The target was a plasmid stabilization protein from Cytophagales, possibly a single domain of the full protein. The binder, a nanobody, sat on a site formed by two helices and a neighbouring strand, where hydrophobic side chains lay among charged ones.

Target sequence: MRLEIRYSPRARQEEIALLEYIVENFGVQKAKEIYSRIEKVLGLIAENPDMFKASKRKKGLRKCVFSEQTSIYYRVNASFIEVISFRPNKKNPNHFNI

Starting nanobody: QVQLQESGGGLVQAGGSLRLSCAASEHTSGIGTLGWFRQAPGKEREFVAAIILLIGKTYYADSVKGRFTISRDNAKRTQYLQMSSLKPEDTAVYYCAASLGSFPGSSPESYDYWGQGTQVTVSS

Predicted complex (target, then binder):
Amino acid sequence: MRLEIRYSPRARQEEIALLEYIVENFGVQKAKEIYSRIEKVLGLIAENPDMFKASKRKKGLRKCVFSEQTSIYYRVNASFIEVISFRPNKKNPNHFNI
Amino acid sequence: QVQLQESGGGLVQAGGSLRLSCAASEHTSGIGTLGWFRQAPGKEREFVAAIILLIGKTYYADSVKGRFTISRDNAKRTQYLQMSSLKPEDTAVYYCAASLGSFPGSSPESYDYWGQGTQVTVSS
Repeated sequence: MRLEIRYSPRARQEEIALLEYIVENFGVQKAKEIYSRIEKVLGLIAENPDMFKASKRKKGLRKCVFSEQTSIYYRVNASFIEVISFRPNKKNPNHFNI
Repeated sequence: QVQLQESGGGLVQAGGSLRLSCAASEHTSGIGTLGWFRQAPGKEREFVAAIILLIGKTYYADSVKGRFTISRDNAKRTQYLQMSSLKPEDTAVYYCAASLGSFPGSSPESYDYWGQGTQVTVSS
């Protein structure tokens, strides 16, 4: 069963910031590759909402380690998946190894 | 505060071509995705095409693939929908849309700003 994906306002902004960073530092073609990988991972999450463990301390927040530099955080609701954030490495996202 | 204005609609014969334009009235900082929808009388607004501004990736509804092309002129803050091989079933009011995110949803709910629409009529 596939659930709908919805982005929080924060996740929308953070995904744009990630893509801007990649375009500026690695070029548009690399950004297209990264975007396609994000789409694939979110598709898998939509089909398998529980594939990443829910945190008891953070009220069901789930973390998908997308790469060494980026994690996707989401929650599973009854009818949809809410993407909460795209987190680059905390202090310096400039060093992407993608 | 972003205002979108469509232009280029009109009457065209089947098999013909038409180019729609959508201009933004102000700087579009924070806009990640531009799209086109259409609505025929008595039907729901339906997705046509989208482009992700930062990376230029385009998406099309199956019904228009190979016939329609979305593009963007960044200098003019204008997007275009080039329509070719038009059919009577393409008759609709066409709306341009913009989203603050880079997620190109196919639902109208995924878009934050809308134009007023331009009529396209394809005669048989």

All structures and binding outcomes here were computed, and none was checked by experiment. Residues are numbered sequentially along each chain, with no antibody numbering scheme.

At the start, the nanobody's CDR2 lay against the helices. Its Ile52 and Ile55 packed around target Tyr35, Leu54 met target Leu19 and Glu20, and Lys57 and Tyr59 reached target Glu39. CDR3 covered the target's Tyr7, Arg12 and Glu15. Each step altered one nanobody residue in the best design so far.

The first step put methionine in place of Ile55, a CDR2 residue that packed against the target's Ala31, Lys32 and Tyr35. The variant was predicted to be a worse binder than the starting design. It had no reliable pose, so its contacts could not be read. A compact, branched side chain may have fitted this helix face better than a long, flexible one.

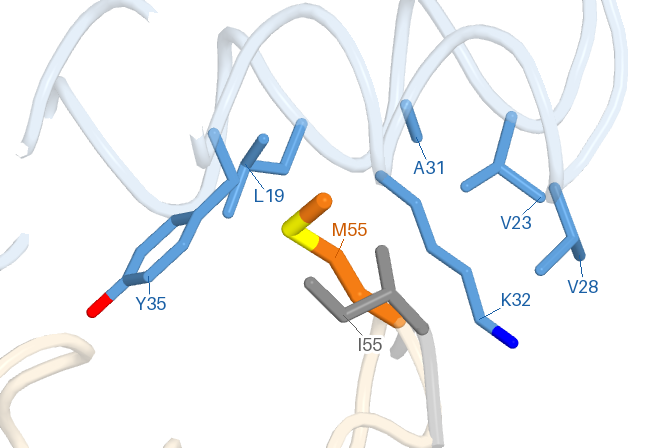
Methionine in place of Ile55, laid onto the earlier pose near target Ala31, Lys32 and Tyr35, with the old side chain gray, the new one orange and target residues blue. These views use one predicted model apiece and draw its polar contacts as dashes; the discussion ignores those that don't recur across predictions.

Next came alanine in place of Tyr59, also in CDR2, whose hydroxyl hydrogen-bonded to target Glu39. This variant performed worse in the prediction than the starting design, and could not be placed with confidence. Alanine has neither the reach nor the hydroxyl for that bond, which probably accounted for the loss.

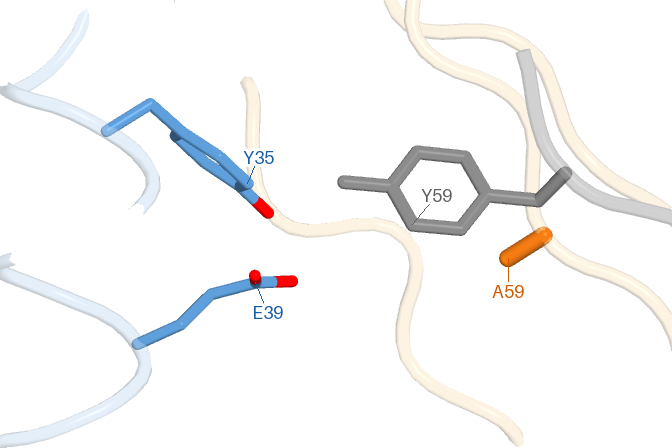
Alanine in place of Tyr59, with target Tyr35 and Glu39.

In CDR3, serine in place of Asp112 changed the residue that formed a salt bridge with target Arg12. The nanobody was then expected to hold the target more loosely, and its pose was uncertain. Serine is polar but short and neutral, and presumably could not stand in for a carboxylate facing a guanidinium group.

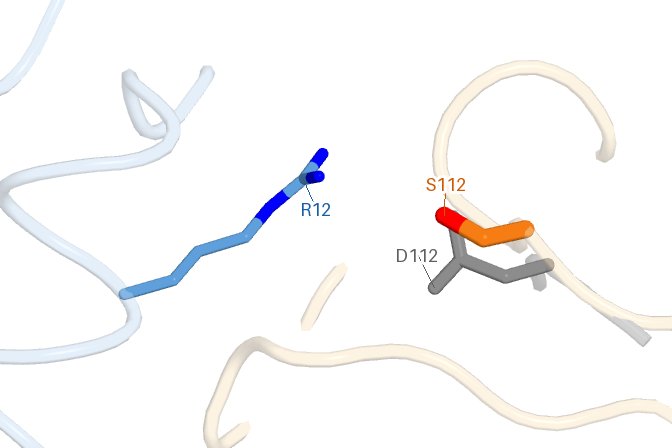
Serine in place of Asp112, with target Arg12.

The following step tried methionine in place of Lys57, in CDR2. The lysine made a hydrogen bond to target Ser36 and a salt bridge to Glu39. Predicted binding rose, and this became the best design so far. Met57 gave up both polar contacts and packed on the target's Lys32 and Tyr35 instead. Covering an aromatic ring and the aliphatic stem of a lysine was apparently worth more here than the charge pair, perhaps because exposed salt bridges compete with water.

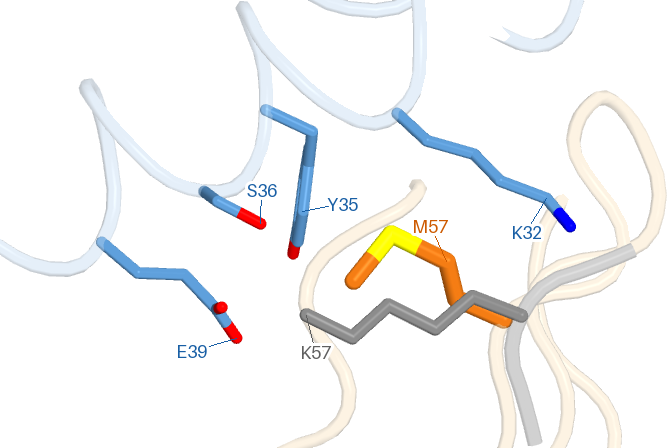
Methionine in place of Lys57, with target Lys32, Tyr35, Ser36 and Glu39.

With Met57 retained, aspartate was tried in place of Ser99 in CDR3. This serine had originally hydrogen-bonded to target Arg12 but by now only grazed it. The variant was a far worse predicted binder than the best design so far, with no dependable pose. An acid beside an arginine looks attractive on paper, but Arg12 already had Asp112 as a partner, and a second carboxylate may have repelled the first or disturbed the loop.

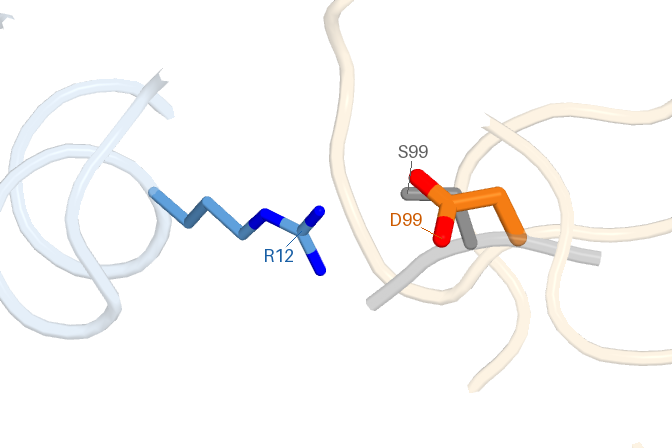
Aspartate in place of Ser99, with target Arg12.

Arginine in place of Glu109 reversed a CDR3 charge that lay close to Glu4 on the target's strand. In the model, this variant outperformed the best design so far, and the mutation was kept. Arg109 formed a salt bridge with Glu4 and packed against target Arg6. Turning a repulsion into an attraction seemed to outweigh the new proximity of two positive charges, and arginines can in any case stack through their flat guanidinium groups.

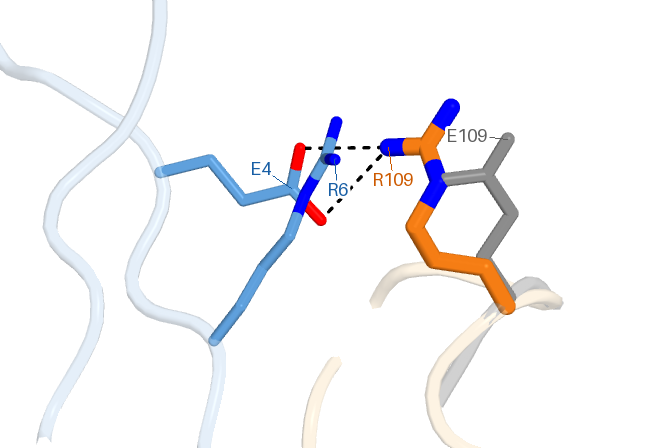
Arginine in place of Glu109, with target Glu4 and Arg6.

The design now carried Met57 and Arg109. Histidine in place of Met57 revisited the side chain lying on target Lys32 and Tyr35. The computed hold on the target became much looser, and no convincing pose emerged. Lysine and methionine are both long and flexible, so a shorter, rigid, polar ring may have been unable to reproduce the contacts of either.

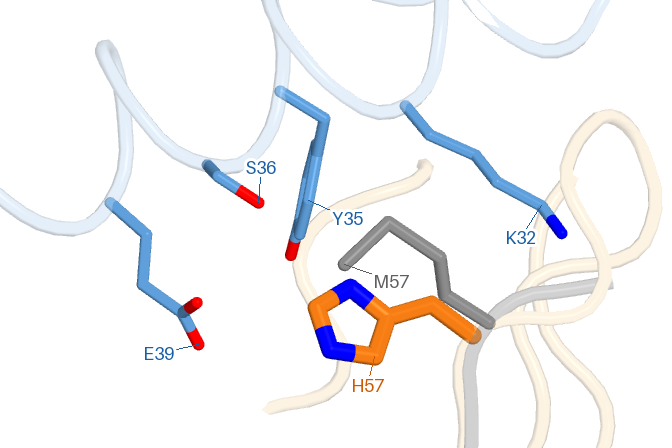
Histidine in place of Met57, with target Lys32, Tyr35, Ser36 and Glu39.

Isoleucine in place of Asp112 put a hydrophobic side chain at the position that paired with target Arg12. Modelled binding dropped sharply, again without a trustworthy pose. Serine and isoleucine have little in common beyond lacking a charge, so the two results together suggested that the salt bridge itself mattered.

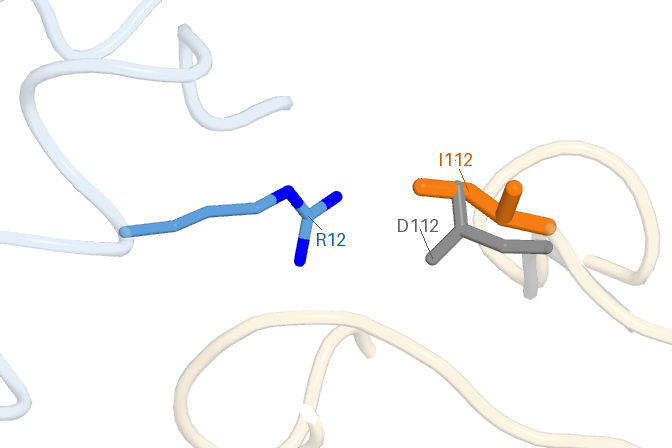
Isoleucine in place of Asp112, with target Arg12.

Then came asparagine in place of Gly101, a CDR3 residue in only faint contact with target Arg12 and Ile16. The prediction made this a much worse binder than the best design so far and left its placement unresolved. The glycine's contacts did not explain so large an effect. There may have been no room for a side chain, or the loop may have needed a backbone conformation that glycine adopts most easily.

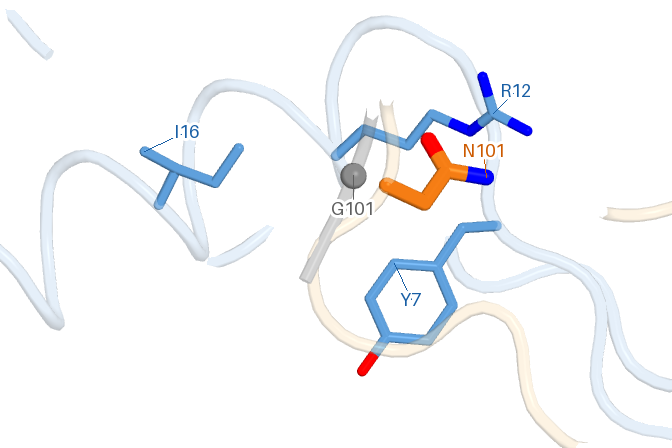
Asparagine in place of Gly101, laid onto the earlier pose near target Tyr7, Arg12 and Ile16.

Back in CDR2, arginine was tried in place of Leu54, which rested on the target's Leu19, Glu20 and Val23. The variant performed far worse in the model than the best design so far. Arg54 found no stable partner, even with Glu20 nearby. The pose also shifted, and the nanobody's Ile55 lost its packing on target Lys32. This patch probably suited a hydrophobic side chain despite the acid within it.

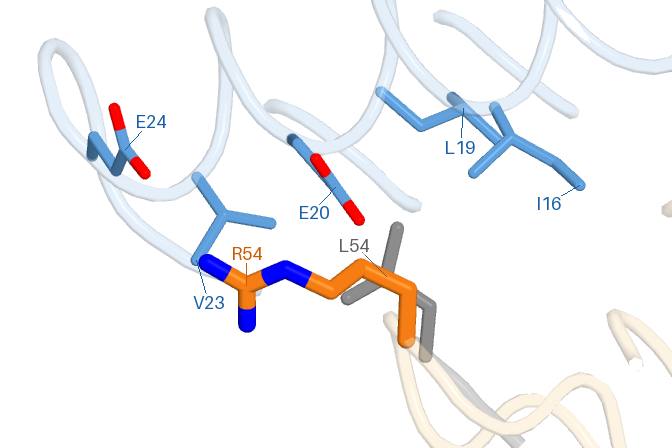
Arginine in place of Leu54, with target Ile16, Leu19, Glu20, Val23 and Glu24.

Aspartate in place of Arg109 changed the residue that bridged to target Glu4 and lay against Arg6. The nanobody was predicted to hold on more loosely than the best design so far. Asp109 made no lasting contact with the target. It could in principle have paired with Arg6, but was probably too short to do so and was the wrong charge for Glu4.

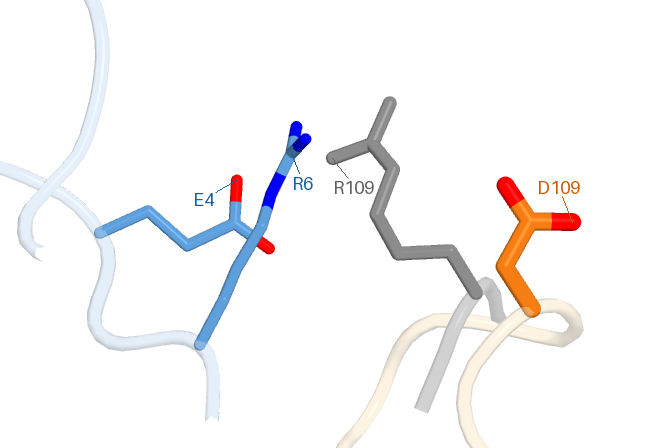
Aspartate in place of Arg109, with target Glu4 and Arg6.

Tryptophan in place of Phe103 enlarged the CDR3 ring that packed on Ile5 and Tyr7 of the target's strand. Computed binding fell. Trp103 packed on target Tyr35 instead, leaving both strand residues behind. The larger ring likely did not fit where phenylalanine had, and its new contact did not appear to compensate.

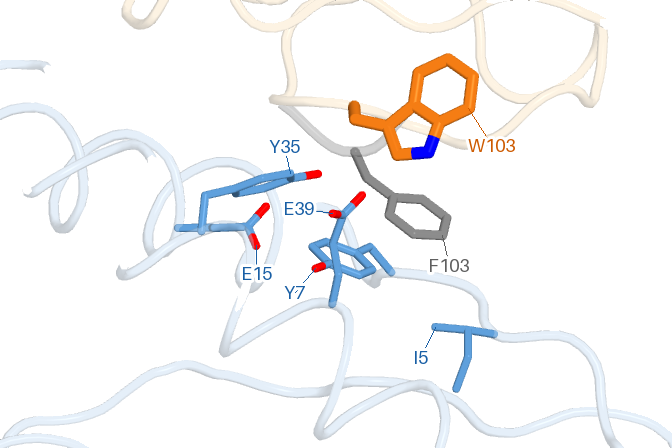
Tryptophan in place of Phe103, with target Ile5, Tyr7, Glu15, Tyr35 and Glu39.

The next step put tyrosine in place of Ile55, which at this stage packed on target Lys32 and Tyr35. This was predicted to be a far worse binder than the best design so far, and it had no well-defined pose. Methionine had also lost ground here, so the position seemed to call for isoleucine's compact shape, with little tolerance for a longer or bulkier side chain.

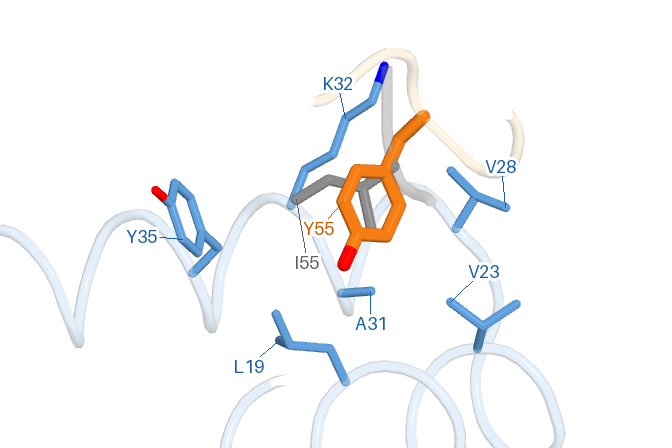
Tyrosine in place of Ile55, with target Leu19, Val23, Val28, Ala31, Lys32 and Tyr35.

Phenylalanine in place of Tyr59 removed only the hydroxyl from a residue that both hydrogen-bonded to target Glu39 and packed against it. The variant's predicted performance was far below that of the best design so far. Phe59 packed on target Tyr35 and no longer engaged Glu39. Because the ring was preserved, this pointed to the hydroxyl more directly than the alanine mutation had.

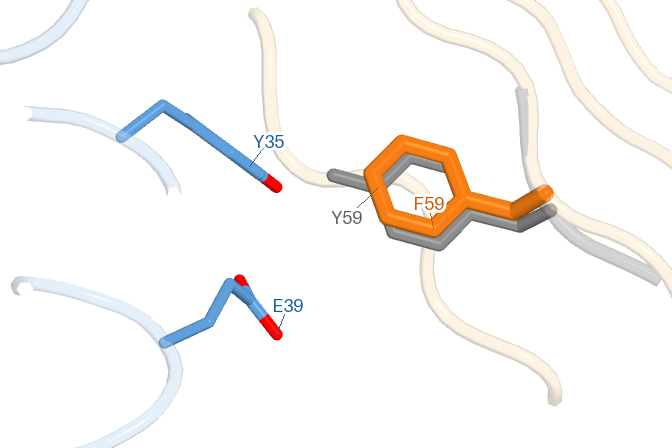
Phenylalanine in place of Tyr59, with target Tyr35 and Glu39.

In CDR3, valine was tried in place of Ser102, which hydrogen-bonded to target Glu15 and made a backbone hydrogen bond with Tyr35. The nanobody was now expected to hold the target more tightly, and Val102 joined Met57 and Arg109 in the best design so far. The hydrogen bonds gave way to packing on the target's Glu15, Ile16 and Leu19. A small, branched, nonpolar side chain probably covered this helix surface better than serine could, much as packing had replaced polar contacts at position 57.

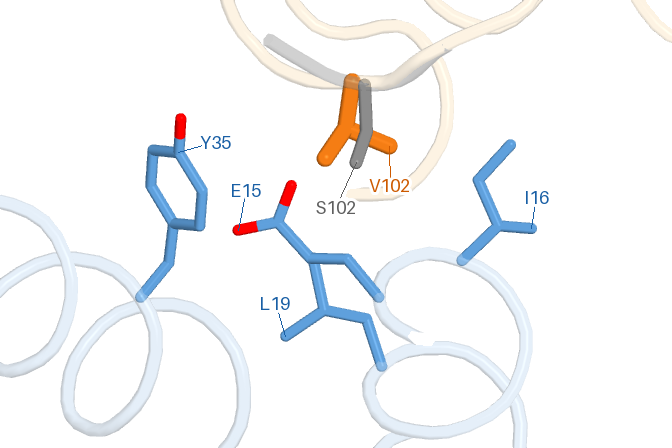
Valine in place of Ser102, with target Glu15, Ile16, Leu19 and Tyr35.

On that background, glutamate in place of Arg109 restored the original residue, replacing the arginine that met target Glu4 and Arg6. Predicted binding dropped. Glu109 kept no consistent contact with the target. Both acids had now fared worse than arginine, so extra length did not rescue a negative charge, and pairing with Glu4 was the likely source of the preference.

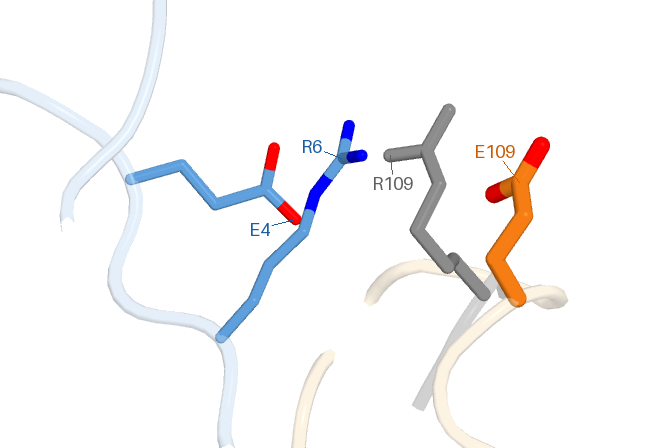
Glutamate in place of Arg109, with target Glu4 and Arg6.

Aspartate in place of Leu100 altered a CDR3 residue that only brushed target Arg12 and Ile16. The variant was modelled as a much worse binder than the best design so far. Asp100 brushed the same residues and formed no salt bridge. Further along the loop, however, Phe103 lost its packing on target Ile5 and Tyr7, and Arg109 no longer packed on Arg6. The leucine may therefore have helped shape CDR3 so that other residues could reach the strand.

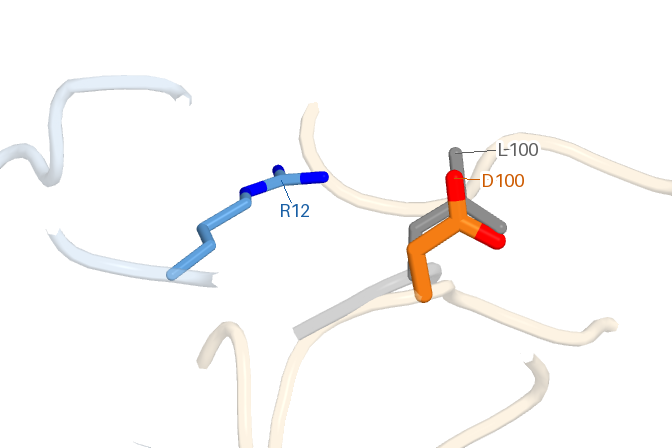
Aspartate in place of Leu100, with target Arg12.

The best design overall carried methionine in place of Lys57, valine in place of Ser102 and arginine in place of Glu109. It was predicted to bind far better than the starting nanobody, with a confidently modelled interface.

Final nanobody: QVQLQESGGGLVQAGGSLRLSCAASEHTSGIGTLGWFRQAPGKEREFVAAIILLIGMTYYADSVKGRFTISRDNAKRTQYLQMSSLKPEDTAVYYCAASLGVFPGSSPRSYDYWGQGTQVTVSS

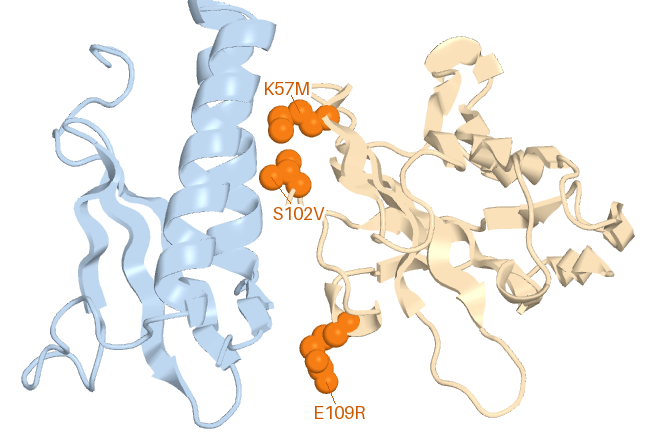
The whole final complex, with the target pale blue, the nanobody pale orange and the side chains that differ from the start as orange spheres.

For this target, the predictions favored a nonpolar centre of closely fitted side chains. On the nanobody, that meant Ile52, Ile55 and a flexible Met57 around target Tyr35, with the latter two also on Lys32. Leu54 covered target Leu19, Glu20 and Val23, a small branched Val102 lay on Glu15, Ile16 and Leu19, and Phe103 packed on Ile5 and Tyr7. Around that centre, they favored specific polar partners: a tyrosine hydroxyl at 59 for target Glu39, an aspartate at 112 for Arg12, and an arginine at 109 for Glu4.

They disfavored longer or bulkier replacements at nanobody positions 55 and 103, histidine at 57, arginine at 54, an acid at 109, and any loss of the Tyr59 hydroxyl or the Asp112 charge. They also favored leaving Ser99, Leu100 and Gly101 as they were. These residues hardly touched the target, yet aspartate at 99 or 100 and asparagine at 101 each brought a large predicted loss.